Nanobody replacements against an archaeal flavin reductase-like protein

The target is an archaeal flavin reductase-like domain-containing protein: MTDNRKEIGSYEYMEAFMSRAAHVVSMDTNGKINVMALLWKTIGELWMLPVITIAVSPYRYTFKLLTEGVQEFTINIPSSKIADTIDITGSLSGRDIDKFKETGLEIIEGKRTKVPTLKDCILTYECKIVHSCKSGSMASHHLFFGQILTAYASNEIIK

The starting nanobody, numbered sequentially along its chain: QVQLQESGGGLVQAGGSLRLSCAASGSTFSSLSFGWYRQAPGKQRELVAVIGLTVIYYADSVKGRFTISRDNAKNTVYLQMDSLRPEDTAVYYCNAKFPLYDDPEYWGQGTQVTVSS

Here is the predicted structure of the unmutated complex.
């Protein structure tokens, strides 16, 4: 299955990216991975780079991984087949459970990142963290700015 | 802003049952996921059960004995605890969060459950 995804331009499906919840995958320095549901994200050009920005609460396990772990994340928009996994990855913490076991989500090695991507997603982005900051007064979330190194789409969305 | 208040704790003999309640006040109950956590003296807090928007999860130690449920009309989450064991003795905490935004996260003050042998 790993090669059924076609490489796409960073902005090619940005409306679908913006409108859908995603699985964000992160990794600690020992290679242990975590997955978290996320809705608050943006995509666009900053610093002459294609950038995805994600908002992550400092209380989530993912925040620890993004600040102290591998400085990468992947964004994985689920297909209809795995759409229900969003509630699981959003409602449970990787601190408490192995979310991959509970969801059956399968990983695919990244082509450009150490952090893996997920199988059965319509859109996938491999990102390198280039900056982070606080949200200011609007939320406690921190913003993580990820340069898009590569992006993929499945045949489901390409049609 | 959401406030959580647990009730229903107490002393029970092993093999008995208790029902914990977590009343939520404030807006947006139906958009929240809820969890029950417990902490025994000298131990780390551990997850017991979660009820999300569509998902229910139980820790292995309580599967088949505990049932989490929610009543959106009463803005209340329940934990039915059957076949209680002395190792279930702990302070039980209700937790709530928005699964897609996860900020803010809300906690109750806890209710004591003591299971005597």
């Amino acid at each position: 299955m790993t090669d059924n995804r076609k490489e796409i331009g960073s902005y090619e499906y940005m409306e679908a990216f913006m409108s859908r919840a995603a699985h964000v995958v992160s990794m600690d320095t020992n290679g242990k991975i975590n997955v978290m549901a996320l809705l608050w994200k943006t995509i666009g050009e900053l610093w002459m780079l294609p950038v995805i920005t994600i908002a992550v609460s400092p209380y989530r396990y993912t925040f620890k991984l993004l600040t102290e772990g591998v400085q990468e994340f992947t964004i994985n928009i689920p297909s209809s087949k795995i759409a229900d996994t969003i509630d699981i990855t959003g409602s449970l913490s990787g601190r408490d459970i192995d979310k991959f076991k509970e969801t059956g989500l399968e990983i695919i090695e990244g082509k450009r990142t150490k952090v893996p991507t997920l199988k059965d997603c319509i859109l996938t982005y491999e990102c390198k963290i280039v900056h982070s900051c606080k949200s200011g007064s609007m939320a406690s979330h921190h913003l993580f700015f990820g340069q898009i190194l590569t992006a993929y789409a499945s045949n489901e969305i390409i049609k | 802003q959401v406030q959580l208040q647990e009730s229903g704790g107490g002393l029970v003999q092993a093999g008995g049952s208790l029902r914990l309640s977590c009343a939520a006040s404030g807006s947006t109950f139906s958009s929240l996921s809820f969890g029950w956590y417990r902490q025994a003296p000298g131990k780390q807090r551990e997850l017991v059960a979660v009820i999300g928007l569509t998902v229910i999860y139980y820790a292995d130690s309580v599967k088949g004995r505990f049932t989490i449920s929610r009543d959106n009309a009463k803005n209340t989450v329940y934990l039915q605890m059957d076949s209680l064991r002395p190792e279930d003795t702990a302070v039980y905490y209700c937790n709530a969060k928005f699964p897609l935004y996860d900020d803010p996260e809300y906690w109750g003050q806890g209710t004591q459950v003591t299971v005597s042998s």

Every structure and binding outcome here comes from computation, and none from measurement.

Trial 1. In the binder's CDR2, Leu53 touches target Asp87 and hydrogen-bonds to it through the backbone, while Tyr57 lies against target Leu92, Ile97 and Glu102. What is the binding outcome of Leu53→Trp/Tyr57→Gly? Prediction: a large reduction from the parent sequence, meaning the best design so far. No reliable pose emerges. Glycine may leave the hydrophobic patch uncovered, or tryptophan may crowd Asp87.

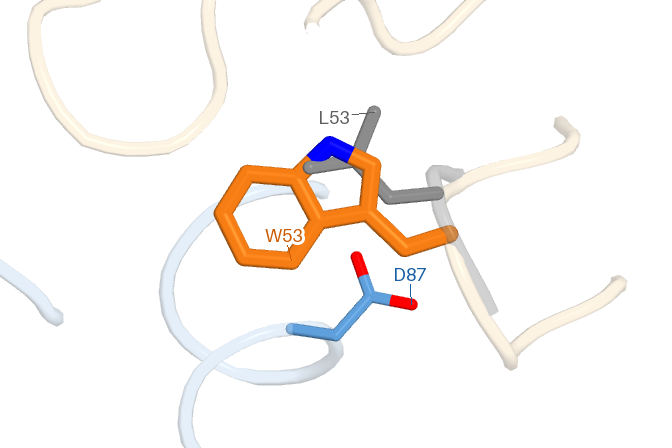
Leu53→Trp beside target Asp87, with the old side chain gray, the new one orange and target residues blue. These views use one predicted model apiece and draw its polar contacts as dashes; a bond that most other predictions lack is treated as absent in the text.

Trial 2. Binder Gly52 grazes target Asp87 and Ser91, Thr54 hydrogen-bonds to Asp87, and CDR3's Asp103 meets target Ser140 and His141. Which label fits Gly52→Ser/Thr54→Ile/Asp103→Ser: beneficial, detrimental or neutral? Prediction: strongly detrimental. The complex is too uncertain to read, but isoleucine lacks threonine's hydrogen-bonding hydroxyl, and position 52 may have little room.

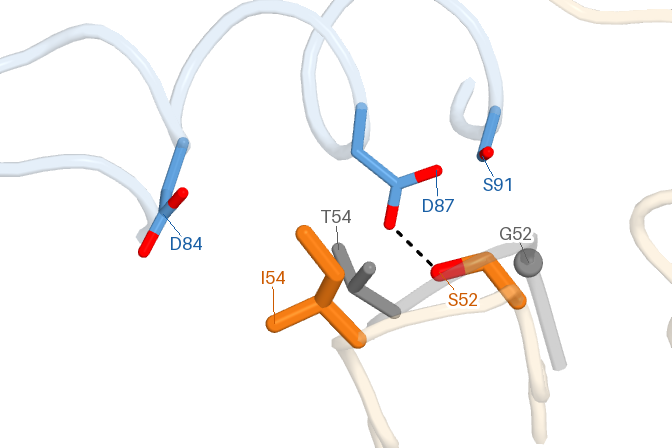
Thr54→Ile and Gly52→Ser near target Asp84, Asp87 and Ser91.

Trial 3. Binder Asp102 forms a salt bridge with target Arg60 and a backbone hydrogen bond to target Ser57; Gly52 sits by the Asp87 helix. Is Gly52→Leu/Asp102→Arg bad news for binding? Prediction: yes, binding suffers badly. The model cannot place the binder convincingly. Crowding at 52 and repulsion from Arg60 are both plausible.

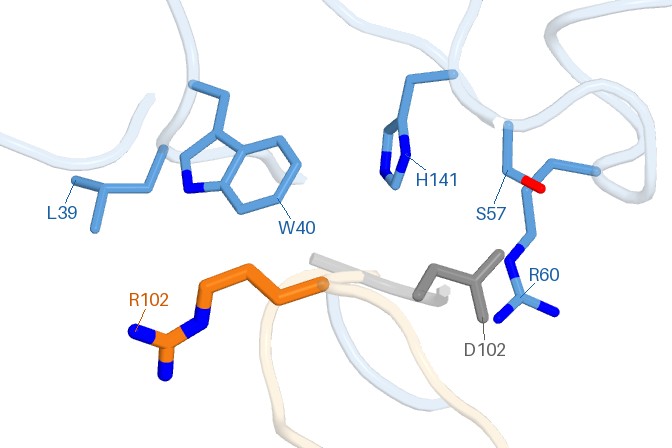
Asp102→Arg near target Trp40, Ser57, Arg60 and His141.

Trial 4. Binder Leu100 rests on target Leu39, and Asp103 hydrogen-bonds to target Ser140 and touches His141. What does Leu100→Glu/Asp103→Tyr do to binding? Prediction: a reduction. Glu100 reaches target Ala21 and Ile86 and pairs backbones with Leu39, while Tyr103 lies on target Trp40. A charge among nonpolar neighbours may be costly, as may losing Ser140.

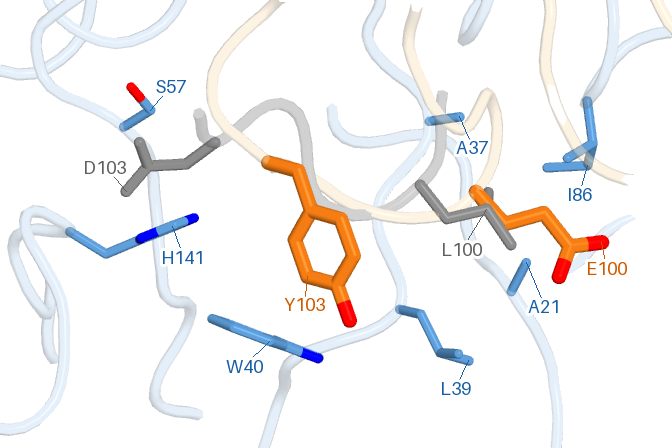
Leu100→Glu and Asp103→Tyr near target Ala21, Leu39, Trp40 and Ile86.

Trial 5. Binder Pro99 sits on target Gly90, and Asp102 pairs with target Arg60. Is Pro99→Leu/Asp102→Asn beneficial, detrimental or neutral? Prediction: detrimental. Leu99 spreads over target Asp87, Gly90 and Ser91, while binder Leu53 stops packing on Asp87. Asn102 trades the salt bridge for hydrogen bonds to target Ala55, Ser57 and His141. Leucine may disturb a loop shape that proline supports.

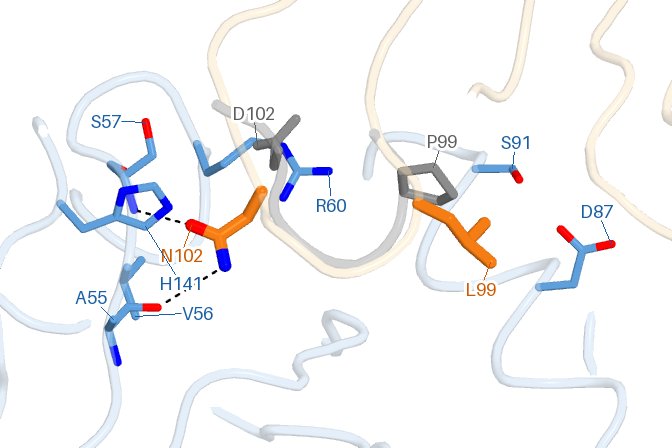
Asp102→Asn and Pro99→Leu near target Ser57, Arg60, Asp87 and Ser91.

Trial 6. Binder Tyr101 leans on target Trp40, and neighbouring Asp102 holds target Arg60. Does Tyr101→Asp/Asp102→Leu spell trouble for binding? Prediction: no, the news is neutral, and the parent sequence stays. The positions exchange jobs: Asp101 takes the Arg60 salt bridge and Leu102 covers Trp40. Keeping both kinds of contact probably explains the tie.

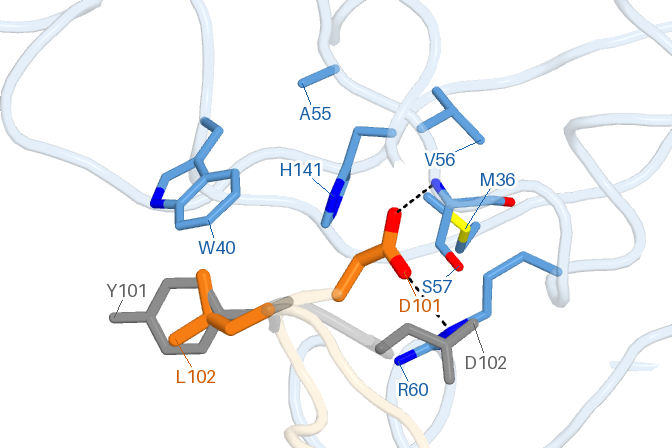
Tyr101→Asp and Asp102→Leu near target Trp40, Ser57 and Arg60.

Trial 7. Binder Thr54, Leu100 and Asp102 contact target Asp87, Leu39 and Arg60, respectively. What is the outcome of Thr54→Phe/Leu100→Met/Asp102→Gly? Prediction: reduced binding. There is no trustworthy pose to inspect. Methionine is a conservative choice, so the missing polar groups at 54 and 102 are likelier causes.

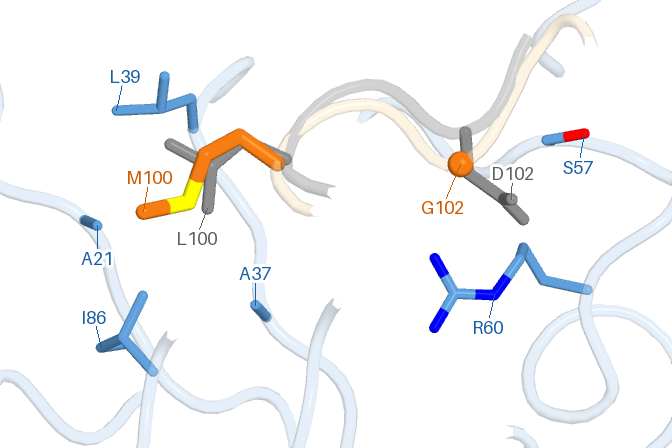
Leu100→Met and Asp102→Gly near target Leu39, Ser57, Arg60 and Ile86.

Trial 8. Binder Thr54 hydrogen-bonds to target Asp87, and Asp102 offers its charge to target Arg60. Would you call Thr54→Tyr/Asp102→Glu beneficial, detrimental or neutral? Prediction: detrimental. The binder's placement is uncertain. Hydroxyl and charge both survive, but on longer side chains, suggesting that reach matters too.

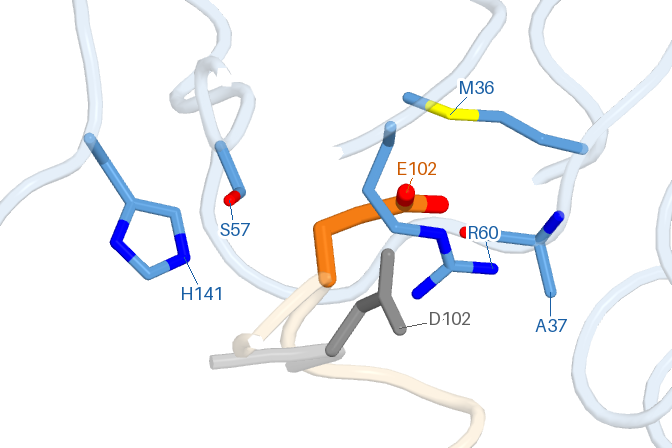
Asp102→Glu near target Met36, Ser57, Arg60 and His141.

Trial 9. Binder Lys97 hydrogen-bonds to the backbone of target Ser91, close to the like-charged Arg60. Leu100 touches target Leu39, and Asp102 pairs with Arg60. Is Lys97→Asn/Leu100→Phe/Asp102→Lys bad news? Prediction: yes, binding falls sharply. No dependable complex appears. As in trial 3, a positive residue at 102 may repel Arg60, though the other replacements could contribute.

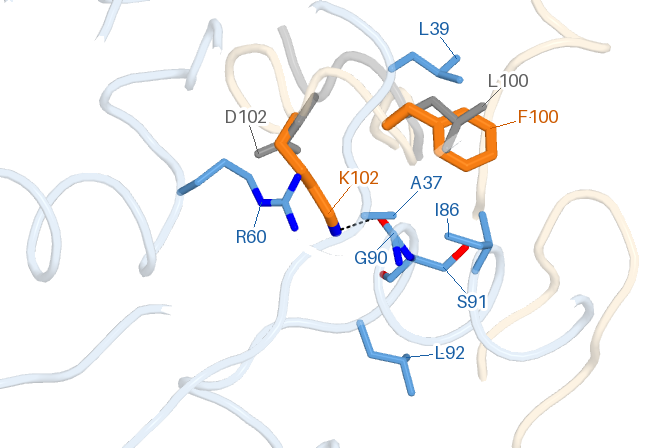
Leu100→Phe and Asp102→Lys near target Leu39, Arg60 and Ile86.

Trial 10. Binder Gly52 skims target Asp87 and Ser91, while Val55 rests on target Asp87 and Ile88. How does binding respond to Gly52→Arg/Val55→Leu? Prediction: a large reduction. The pose is unresolved. Serine, leucine and arginine at 52 all accompany steep losses, suggesting a need for glycine's small size or backbone freedom.

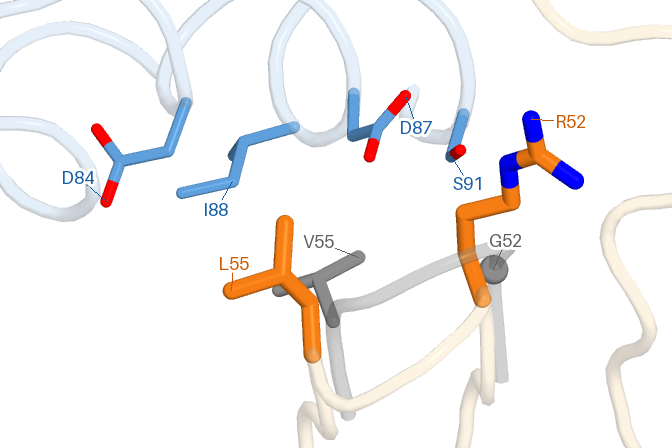
Val55→Leu and Gly52→Arg near target Asp87, Ile88 and Ser91.

Trial 11. Binder Thr54 bonds to target Asp87, Tyr57 covers the target's Leu92 patch, and Pro99 meets target Gly90. Which label suits Thr54→Ala/Tyr57→Leu/Pro99→Asn: beneficial, detrimental or neutral? Prediction: highly detrimental. The new contacts cannot be established. A hydroxyl, an aromatic ring and a backbone constraint disappear together, and any could matter.

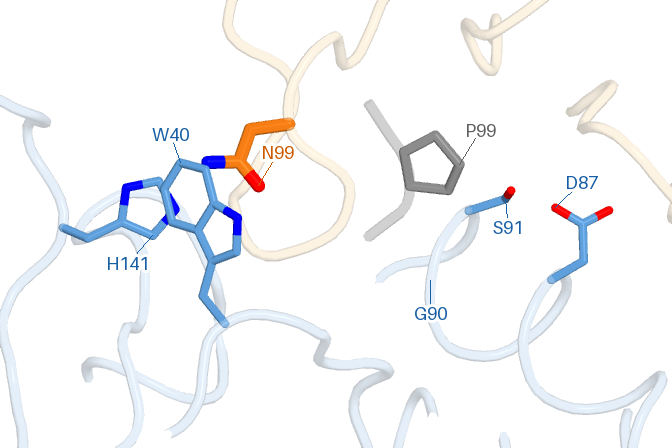
Pro99→Asn, overlaid on the parent sequence's pose, near target Asp87, Gly90 and Ser91.

Trial 12. Binder Asp102 pairs with target Arg60, while Pro104 has no lasting target contact. Will Asp102→Asn/Pro104→Lys hurt binding? Prediction: no, binding rises, and this becomes the parent sequence. Asn102 lies against target Met36 and Arg60 and hydrogen-bonds to the backbone of target Ala55 and Ser57. Lys104 reaches target Tyr59, and binder Ser33 and Pro99 engage target Ser91. The salt bridge appears dispensable, perhaps because an amide can donate hydrogen bonds instead. Yet Asn102 also features in trial 5's loss, so context matters.

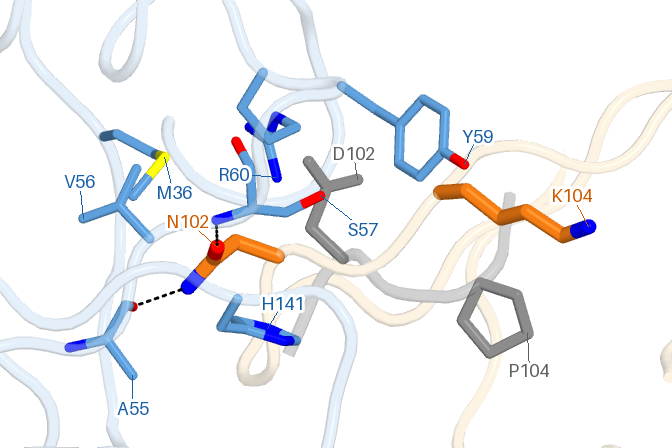
Asp102→Asn and Pro104→Lys near target Ala55, Ser57, Tyr59 and Arg60.

Trial 13. Binder Thr54 bonds to target Asp87 through side chain and backbone, and Val55 touches target Asp87 and Ile88. What follows from Thr54→Leu/Val55→Asn? Prediction: a reduction in binding. Both retain backbone bonds to Asp87, but the hydroxyl's bond is gone, and polar Asn55 faces Ile88. Each side chain seems less suited to its neighbour.

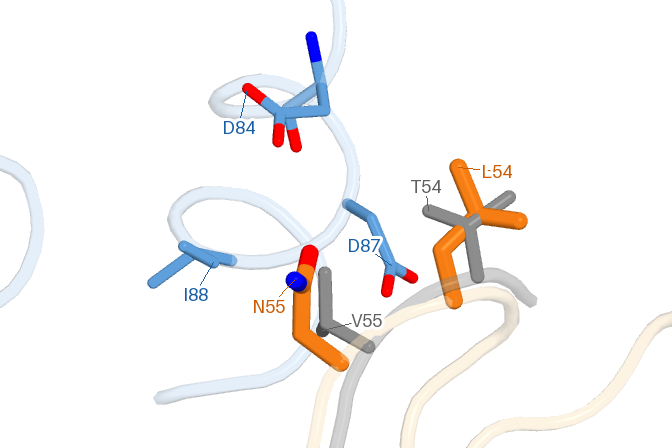
Val55→Asn and Thr54→Leu near target Asp84, Asp87 and Ile88.

Trial 14. Binder Leu53 and Val55 both touch target Asp87 and bond to it through their backbones; Val55 also meets target Ile88. Is Leu53→His/Val55→Phe beneficial, detrimental or neutral? Prediction: beneficial, and both replacements are carried forward. His53 adds a side-chain hydrogen bond to Asp87. Phe55 gives up its backbone bond but extends to target Ser91 and Leu92. A polar partner for the carboxylate and broader hydrophobic cover could both help.

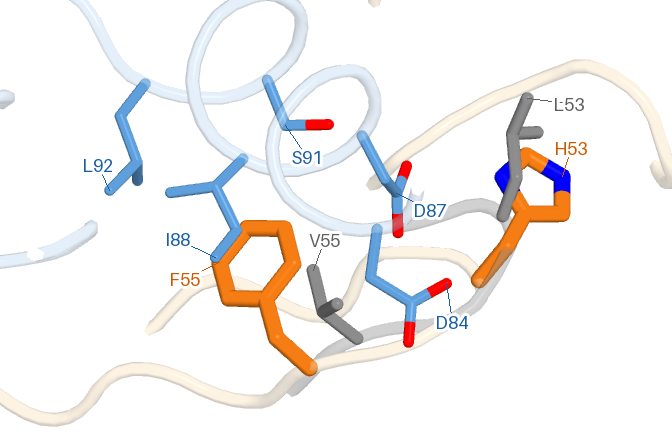
Val55→Phe and Leu53→His near target Asp87, Ile88, Ser91 and Leu92.

Trial 15. Binder Phe34, in CDR1, makes no regular target contact, while Lys97 bonds to target Ser91 near Arg60. Is Phe34→Val/Lys97→Ile bad news for binding? Prediction: no, little changes, and neither replacement is kept. Val34 stays off the interface, and Ile97 touches Arg60. Relief from charge repulsion may offset the lost hydrogen bond.

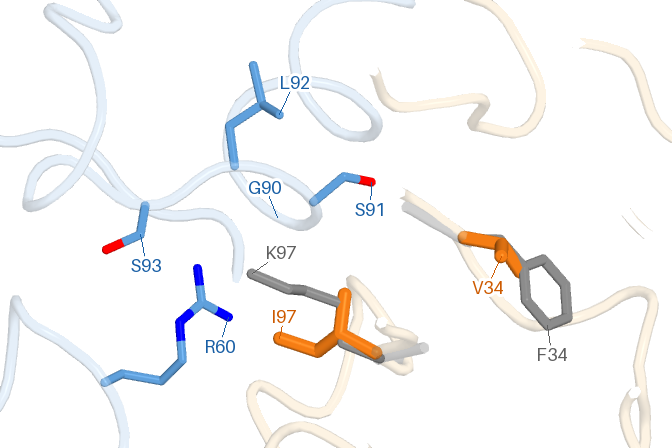
Lys97→Ile and Phe34→Val, with target Arg60, Gly90 and Ser91.

Trial 16. Binder Thr54 touches target Asp84 and bonds to Asp87, while Asn102 bonds to the backbone of target Ala55 and Ser57. What is the binding outcome of Thr54→Asn/Asn102→Glu? Prediction: a reduction. Asn54 bonds to Asp84, keeping only its backbone hydrogen bond to Asp87. Glu102 contacts target Met36, Leu38 and Arg60 without a salt bridge, and its backbone bonds to target Ser57 and His141. Losing the original side-chain bonds probably outweighs these gains.

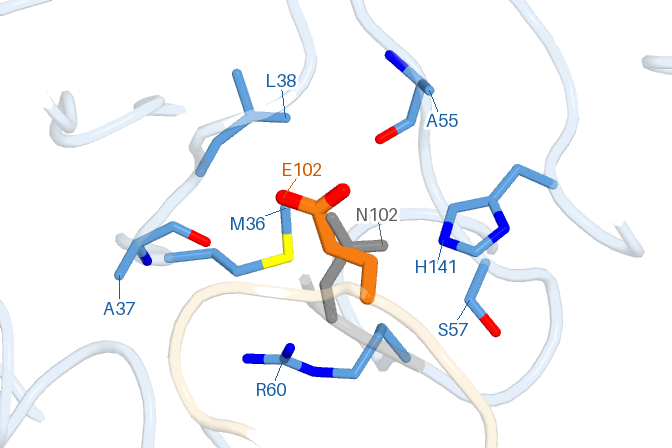
Asn102→Glu near target Met36, Leu38, Ser57 and Arg60.

Trial 17. Binder Thr28 and Phe98 have no persistent target contacts, and Lys97 bonds to target Ser91 beside Arg60. Which label fits Thr28→Gly/Lys97→Ile/Phe98→Asn: beneficial, detrimental or neutral? Prediction: beneficial, and all three are kept. Ile97 lies on target Tyr59 and Ser91, binder Pro99 regains Ser91, and Tyr101 reaches target Leu39. Asn102 releases target Met36 and Ala55 and now bonds to Ser57 through its own backbone. Gly28 and Asn98 stay off the interface. Since Ile97 brings no gain in trial 15's pairing, loop reshaping may contribute; contacts alone cannot assign credit.

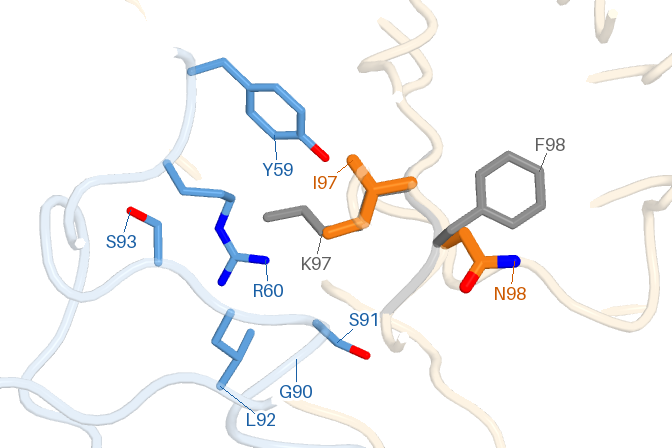
Lys97→Ile and Phe98→Asn, with target Tyr59, Arg60 and Ser91.

Trial 17 gives the best design overall, with a confidently modelled interface and predicted binding far better than the start's: QVQLQESGGGLVQAGGSLRLSCAASGSGFSSLSFGWYRQAPGKQRELVAVIGHTFIYYADSVKGRFTISRDNAKNTVYLQMDSLRPEDTAVYYCNAINPLYNDKEYWGQGTQVTVSS

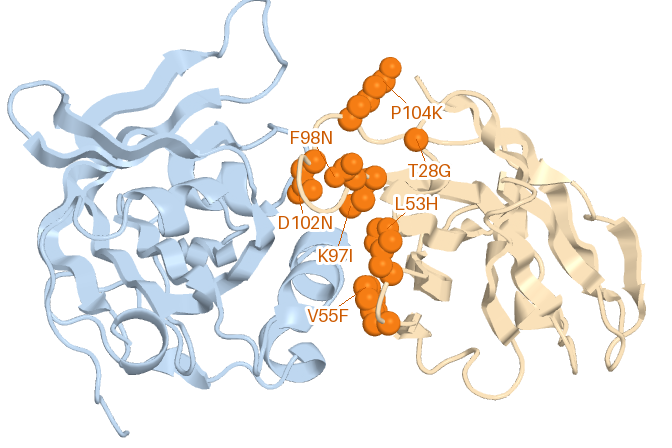
The final complex, with the target pale blue, the binder pale orange and side chains differing from the start as orange spheres.

What does this target want? Against its Asp87 helix, the predictions favor hydrogen-bonding side chains at binder His53 and Thr54, with glycine at 52. They favor aromatic Phe55 and Tyr57 over the hydrophobic patch around target Leu92. Binder Ser33 and framework Tyr37 add hydrogen bonds to target Ser91 and Asp96, respectively.

In CDR3, they favor uncharged Ile97 beside target Tyr59, compact Pro99 on target Gly90 and Ser91, and hydrophobic Leu100 and Tyr101 around target Leu39 and Trp40. A short polar residue suits 102, facing target Ser57 and Arg60, with Asp103 beside target Ser140. Lys104 is retained, though it has no steady contact in the final model.

The predictions argue against adding a side chain at 52, replacing Thr54 or Pro99, removing the ring at 57, or putting a positive charge at 102. Because every trial combines replacements, these single-position preferences remain inferences.